The target is a DUF306 domain-containing protein from Corynebacterium, and the sequence used here may be just one domain of it.

Target sequence: MKRLVVAGAALGLAACSPAPPVWQVVAVYTAPDTPGDVPDRANVSIDGSKLTGSTGCGKVEGDVTVTEDTLTVNEISFADTAGCEGAARYTHDQLASLVVPEATFRINNVSDTEKVLTLEGDDVNEPSIRVMML

The binder is a nanobody (VHH), starting from: EVQLVESGGGLVQPGGSLRLSCAASGFKYPPATMGWFRQAPGQEREFVALIVVATGRTDYEDSAKGRFTISRDNAKNTVYLQMNSLKPEDTGVYFCAATRYITRLGSSYAYWGQGTQVTVSS

This is the structural model for those sequences.
Amino acid sequence: MKRLVVAGAALGLAACSPAPPVWQVVAVYTAPDTPGDVPDRANVSIDGSKLTGSTGCGKVEGDVTVTEDTLTVNEISFADTAGCEGAARYTHDQLASLVVPEATFRINNVSDTEKVLTLEGDDVNEPSIRVMML
Amino acid sequence: EVQLVESGGGLVQPGGSLRLSCAASGFKYPPATMGWFRQAPGQEREFVALIVVATGRTDYEDSAKGRFTISRDNAKNTVYLQMNSLKPEDTGVYFCAATRYITRLGSSYAYWGQGTQVTVSS
Repeated sequence: MKRLVVAGAALGLAACSPAPPVWQVVAVYTAPDTPGDVPDRANVSIDGSKLTGSTGCGKVEGDVTVTEDTLTVNEISFADTAGCEGAARYTHDQLASLVVPEATFRINNVSDTEKVLTLEGDDVNEPSIRVMML
Repeated sequence: EVQLVESGGGLVQPGGSLRLSCAASGFKYPPATMGWFRQAPGQEREFVALIVVATGRTDYEDSAKGRFTISRDNAKNTVYLQMNSLKPEDTGVYFCAATRYITRLGSSYAYWGQGTQVTVSS
């Protein structure tokens, strides 16, 4: 809500916010040294607390809390289609397994157009998701 | 501490049925995959079935298709293997296992139960 919604001063501005950027999922790393490149079908956008997107296999919708350096998943739903197979299906299952309720990701803002989201936890090799602005 | 506890094994006649259970505890986040593996005497442990915890997608080794069903009760954090039309070649120790990966490869499973014996015999 803080960065993806109109700031508090916006109450005096009747204008809608510009559409939030769309982030393509470009990699999912489940081990630190394993390349995790994914098909370019998965994407998400966050508007305030509302997360929407697609895995390529199905729609993603959720509620998140985003700060400058963390993303917490409050609720998440992954719709699935029975005919989805191959790399898109694998990516869908990976994301659904990582982006679960109560998960918190640390955000590394690599640049204005690239972020790496690393799952917070007790394991040395916590998984991460790399996204690029479309 | 992660624990996987199997139950439900036993002696059954050919054509019979058994339902195995695996109670999971101690995970901070759900594993990506839970699966069943079996090991017959003198054999290597082999994949039987898996379920992707978050999506419910299942996968089976060829001889289990149509006879075995893996399922999960989210409320109890328990995975089941319903085994119907059992054959003598299904005899072995059945292990529940869990991993962060989506895979049939036993070497990629980090957590294992102690196993439960299934014997299919006249």

The site centers on a target helix spanning Arg89 to Ser97, with neighboring strands and the loops around Thr30 and Glu126. Numbering runs sequentially along each chain and follows no antibody scheme. All structures and binding changes here are computed, not measured. Each round modifies the incumbent, the best design so far.

## Round 1: A54E, R57F, R100P

Binder Ala54 rests on target Ala96. Binder Arg57 pairs with target Asp93 but lies against the like-charged Arg89, while binder Arg100 forms salt bridges with target Asp123 and Glu126. Relative to the start, these substitutions make the predicted interaction far weaker, and they are dropped. No reliable pose emerges, so lost salt bridges and a proline-distorted CDR3 are only possible causes.

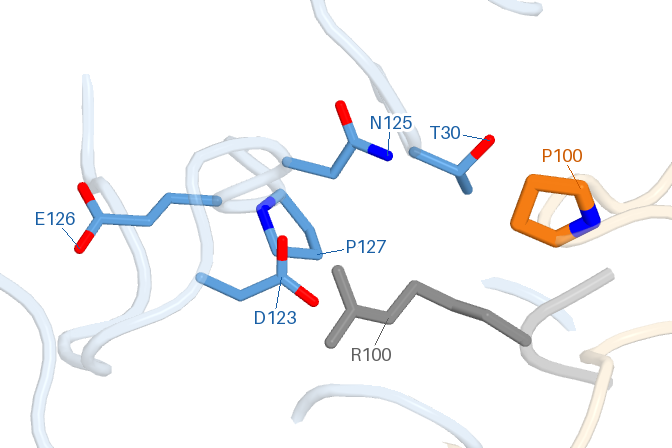
R100P is shown near target Asp123, Glu126 and Pro127, with the old side chain gray, the new one orange and target residues blue. The close-ups each come from a single predicted structure, whose polar contacts are dashed; some don't hold up in repeat predictions, and the text doesn't count them.

## Round 2: R57F, R100K, Y101T

The same two arginines change, along with binder Tyr101, which touches target Thr30. The verdict is improved predicted binding, and this variant becomes the incumbent.

Binder Phe57 lies against target Arg89, Lys100 keeps the salt bridges, and Thr101 hydrogen-bonds to target Thr30 and touches Ala31. Elsewhere, binder Tyr29 loses its hydrogen bond to the target Glu120 backbone. Relief of charge repulsion at Arg89 may contribute, though no substitution is isolated.

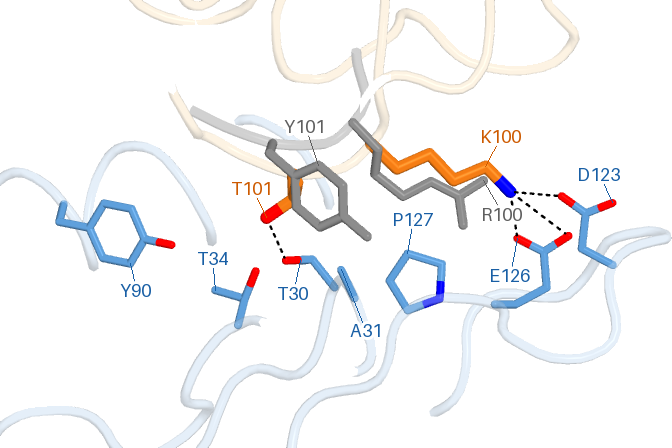
R100K and Y101T are shown with target Thr30, Ala31, Asp123 and Glu126.

## Round 3: F57T, K100R, T101Y

Threonine replaces binder Phe57 beside target Arg89. Binder Lys100 and Thr101, at the target's acidic loop and Thr30 respectively, revert to their starting identities. Modelled binding rises, and all three substitutions are carried forward.

Binder Thr57 hydrogen-bonds to target Asp93, Arg100 engages target Asp122, Pro127 and the Asn125 backbone, and Tyr101 covers target Thr30 and Ala31. Binder Ala54 loses a contact with target Ser97. The incumbent now differs from the start only by R57T, which isolates the net gain. Threonine probably helps by satisfying Asp93 without placing a positive charge beside Arg89.

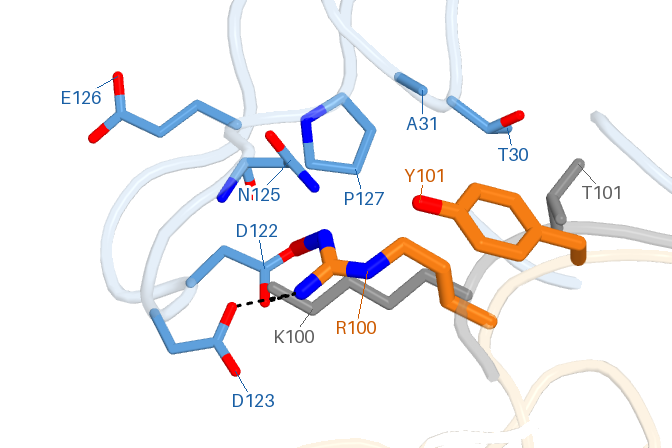
K100R and T101Y are shown with target Thr30, Ala31, Asp122 and Asn125.

## Round 4: T55V, I102G, T103G

Binder Thr55 hydrogen-bonds to target Asp93, and binder Ile102 nestles against target Tyr90, Asp93 and Gln94. Binder Thr103 has no consistent partner. With these substitutions, the predicted hold on the target loosens sharply, and the incumbent stays. The variant cannot be placed confidently. Losing a hydroxyl, losing helix packing and making CDR3 more flexible could each contribute.

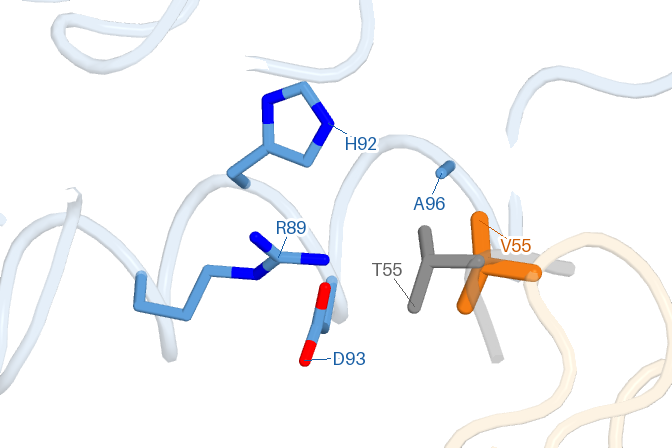
T55V is shown with target Arg89, His92, Asp93 and Ala96.

## Round 5: Y29I, A32V, T57V

In this incumbent, binder Tyr29 lies on target Ala103 and Leu119 and hydrogen-bonds to the Glu120 backbone. Binder Ala32 grazes target Ser97, and binder Thr57 bonds to target Asp93. For this variant, predicted affinity declines steeply, and it is set aside. Its pose is uncertain, but neither Ile29 nor Val57 has a side chain that can replace the original hydrogen bond.

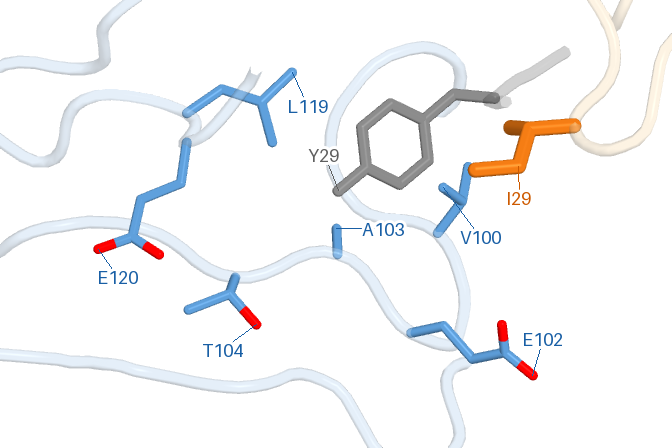
Y29I is shown with target Ala103, Leu119 and Glu120.

## Round 6: Y29T

Binder Tyr29, the contact for target Ala103, Leu119 and Glu120, now changes alone. Relative to the incumbent, Y29T makes the predicted interaction weaker and is not kept. Thr29 makes no lasting contact with the target. It retains a hydroxyl but is probably too short to span the gap that the aromatic ring fills.

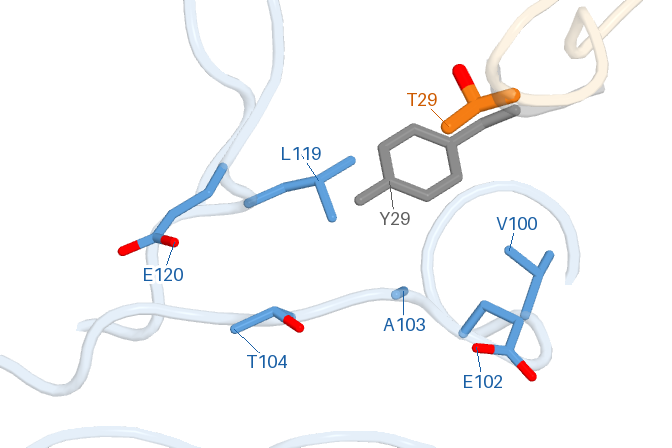
Y29T is shown beside target Ala103, Leu119 and Glu120.

## Round 7: V52Y, T55V, I102G

Binder Val52, Thr55 and Ile102 all press against target Asp93, with Thr55 also donating a hydrogen bond. The verdict is greatly reduced predicted binding, so the incumbent stands. There is no dependable pose to inspect, but tyrosine may crowd the helix while the other substitutions strip contacts from it.

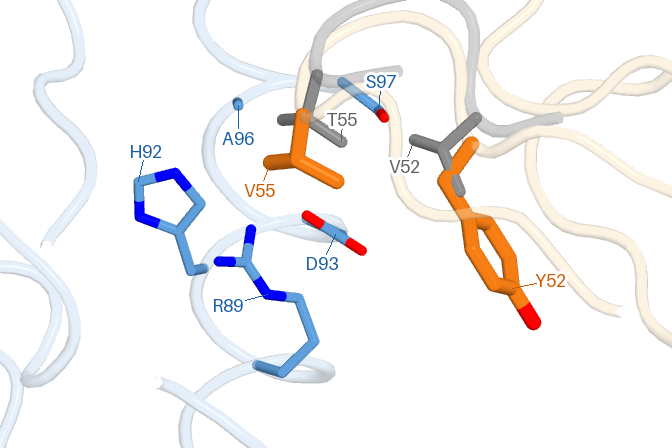
T55V and V52Y are overlaid on the earlier design's pose, near target Arg89, Asp93 and Ser97.

## Round 8: V52L, I102A, Y109S

Binder Val52 and Ile102 both contact the target helix at Asp93, whereas binder Tyr109 has no regular target contact. Modelled binding drops heavily, and nothing is carried forward. The complex has no well-defined arrangement. Positions 52 and 102 stay aliphatic, which suggests that shape matters, although an indirect effect of Y109S on CDR3 is also possible.

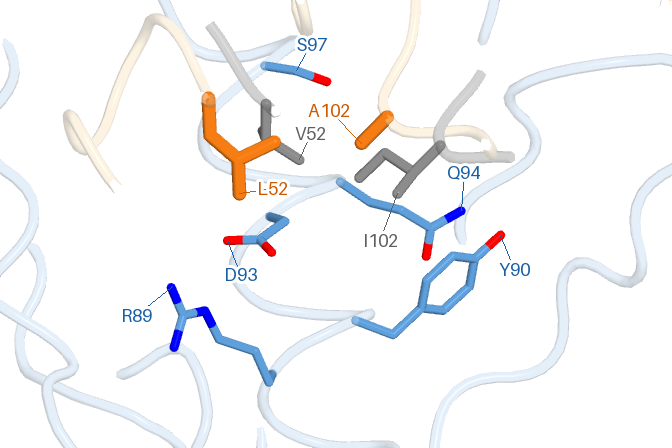
I102A and V52L are shown with target Tyr90, Asp93 and Gln94.

## Round 9: R100H

Binder Arg100 forms a salt bridge with target Asp122, bonds to the Asn125 backbone and leans on Pro127. With R100H, the predicted hold loosens, and arginine is retained. His100 only brushes target Thr30 and Asp123. Being shorter and mostly neutral, histidine probably lacks both the reach and the charge that suit this acidic loop.

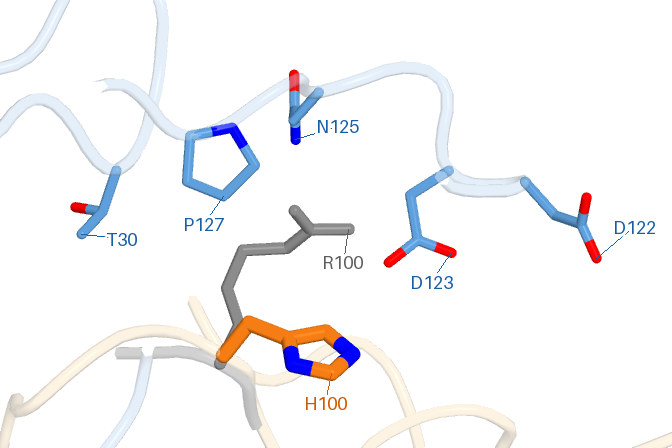
R100H is shown with target Thr30, Asp122, Asp123 and Pro127.

## Round 10: V52Y, T55V, Y101F

Binder Val52 and Thr55 sit against target Asp93, and binder Tyr101 against target Thr30 and Ala31. For this variant, computed affinity declines severely, leaving the incumbent in place. No trustworthy pose results. V52Y and T55V recur from round 7, casting suspicion on the changes around Asp93, but the effect of Y101F cannot be separated.

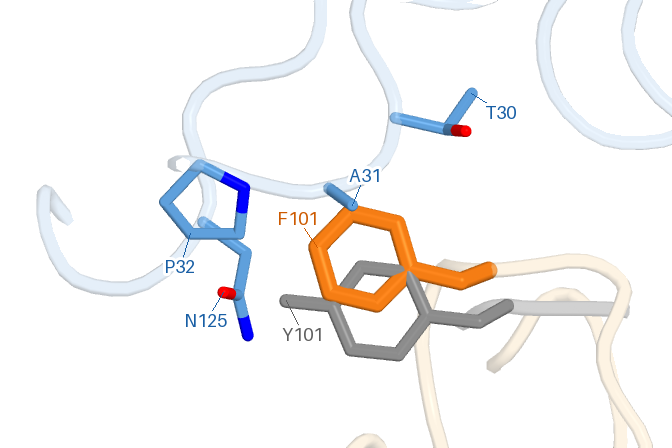
Y101F is shown with target Thr30, Ala31, Pro32 and Asn125.

## Round 11: V52Y, Y101F, I102G

This combination alters the binder's helix contacts Val52 and Ile102, plus Tyr101 at target Thr30 and Ala31. Relative to the incumbent, it makes the predicted interaction far weaker and is discarded. The new contacts cannot be read reliably. Binder Thr55 is intact, so its hydroxyl appears insufficient to hold the interface through these changes.

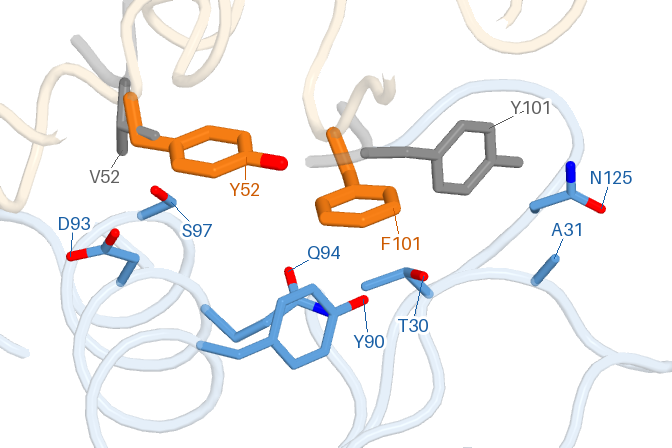
Y101F and V52Y are overlaid on the earlier design's pose, near target Thr30, Ala31 and Asp93.

## Round 12: T57Q, R100Y, Y101F

Binder Thr57 bonds to target Asp93, while binder Arg100 and Tyr101 engage the target's acidic loop and Thr30 loop respectively. The verdict is much reduced predicted binding, and the incumbent remains. No clear pose is found. Losing the charge at position 100 is a plausible contributor, consistent with round 9.

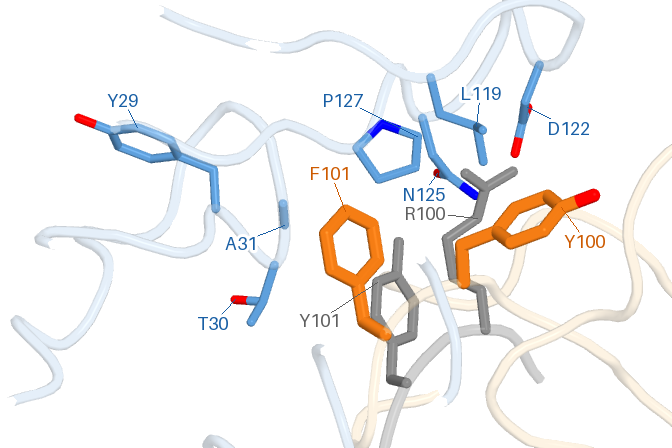
R100Y and Y101F are shown with target Thr30, Ala31, Asp122 and Pro127.

## Round 13: Y101D

Binder Tyr101 lies across target Thr30 and Ala31 without hydrogen-bonding to them. With aspartate there, modelled binding rises, and Y101D joins the incumbent. Asp101 hydrogen-bonds to target Thr30, Thr34 and Tyr90 and sits snugly against Thr34. A compact carboxylate seems to suit this cluster of hydroxyl-bearing residues better than a large ring does.

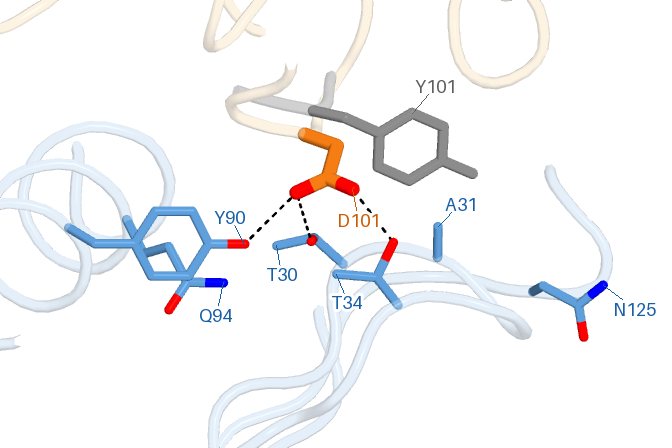
Y101D is shown with target Thr30, Ala31, Thr34 and Tyr90.

## Round 14: D101Q

Glutamine replaces binder Asp101, the hydrogen-bond partner of target Thr30, Thr34 and Tyr90. With D101Q, the predicted hold is essentially unchanged, and the incumbent keeps aspartate.

Gln101 rests on target Thr30 and Ala31 without those bonds, while binder Lys28 gains a contact with target Gly121. The new packing may compensate, but the contacts do not fully explain the tie. Aspartate's hydrogen bonds appear not to be essential.

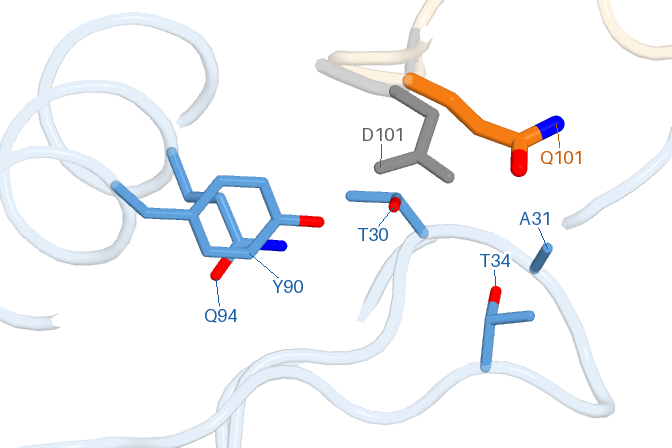
D101Q is shown beside target Thr30, Ala31, Thr34 and Tyr90.

## Round 15: A32S, T57Y, D101N

Binder Ala32 skims target Ser97, binder Thr57 bonds to target Asp93, and binder Asp101 engages the target's hydroxyl cluster. For this variant, predicted affinity declines, and it is not adopted.

Ser32 remains a marginal contact, Tyr57 trades the Asp93 bond for packing against target Arg89, and Asn101 bonds only to target Thr30. Since round 14 tolerates losing the bonds at 101, T57Y is the likelier cause, though it is not tested alone.

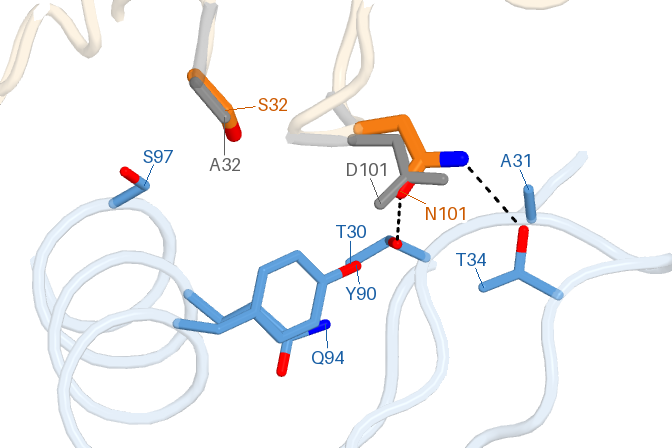
D101N and A32S are shown with target Thr30, Thr34, Tyr90 and Ser97.

## Round 16: I102Y

Binder Ile102 fits against target Tyr90, Asp93 and Gln94. Relative to the incumbent, I102Y makes the predicted interaction far weaker, so isoleucine stays. Tyr102 touches only target Tyr90. Its long, flat side chain probably cannot settle against the helix as the branched isoleucine does.

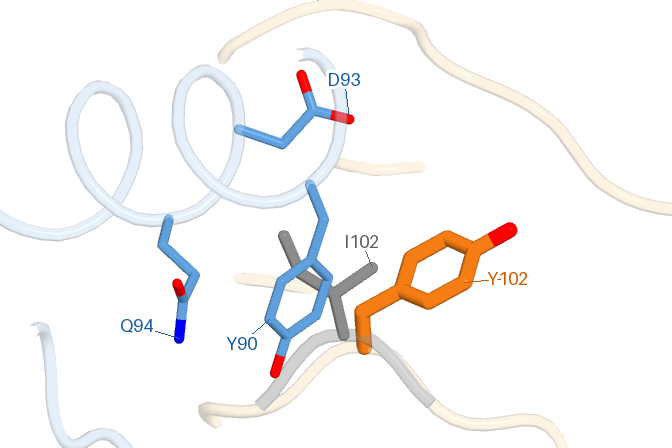
I102Y is shown with target Tyr90, Asp93 and Gln94.

## The resulting design

The best design overall comes from round 13: EVQLVESGGGLVQPGGSLRLSCAASGFKYPPATMGWFRQAPGQEREFVALIVVATGTTDYEDSAKGRFTISRDNAKNTVYLQMNSLKPEDTGVYFCAATRDITRLGSSYAYWGQGTQVTVSS

It differs from the start by R57T and Y101D, is predicted to bind far better, and has a confidently modelled interface.

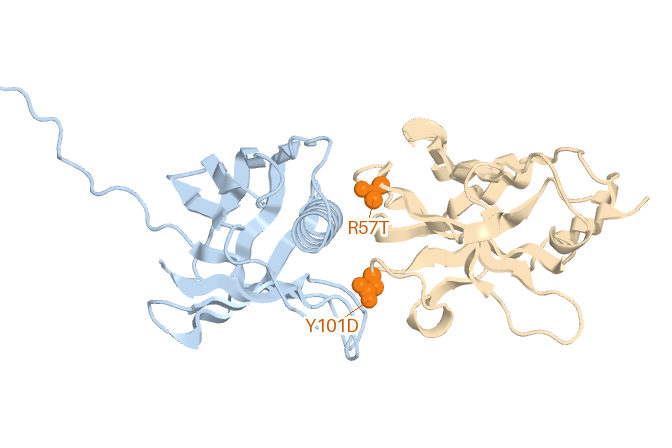
The whole final complex shows the target in pale blue and the binder in pale orange, with the R57T and Y101D side chains as orange spheres.

## What this target wants

The predictions favor a close fit around target Asp93, with hydrogen bonds from binder Thr55 and Thr57 and compact aliphatic packing from Val52 and Ile102. Binder Ala54 rests on target Ala96 nearby. The evidence is direct for positions 57 and 102, whereas 52, 54 and 55 change only in combinations.

Away from the helix, they favor tyrosine at binder position 29 to reach target Ala103 and Leu119, and a long cationic side chain at 100 for the acidic loop. Arginine's partner there varies between models and is target Glu126 in the final one; lysine also forms salt bridges. At binder position 101, aspartate is preferred to tyrosine, and glutamine does about as well.

On the binder, the predictions argue against arginine at 57, threonine at 29, histidine at 100 and especially tyrosine at 102. Every combination that shrinks Ile102, enlarges Val52 or removes the Thr55 hydroxyl is also predicted to bind far worse.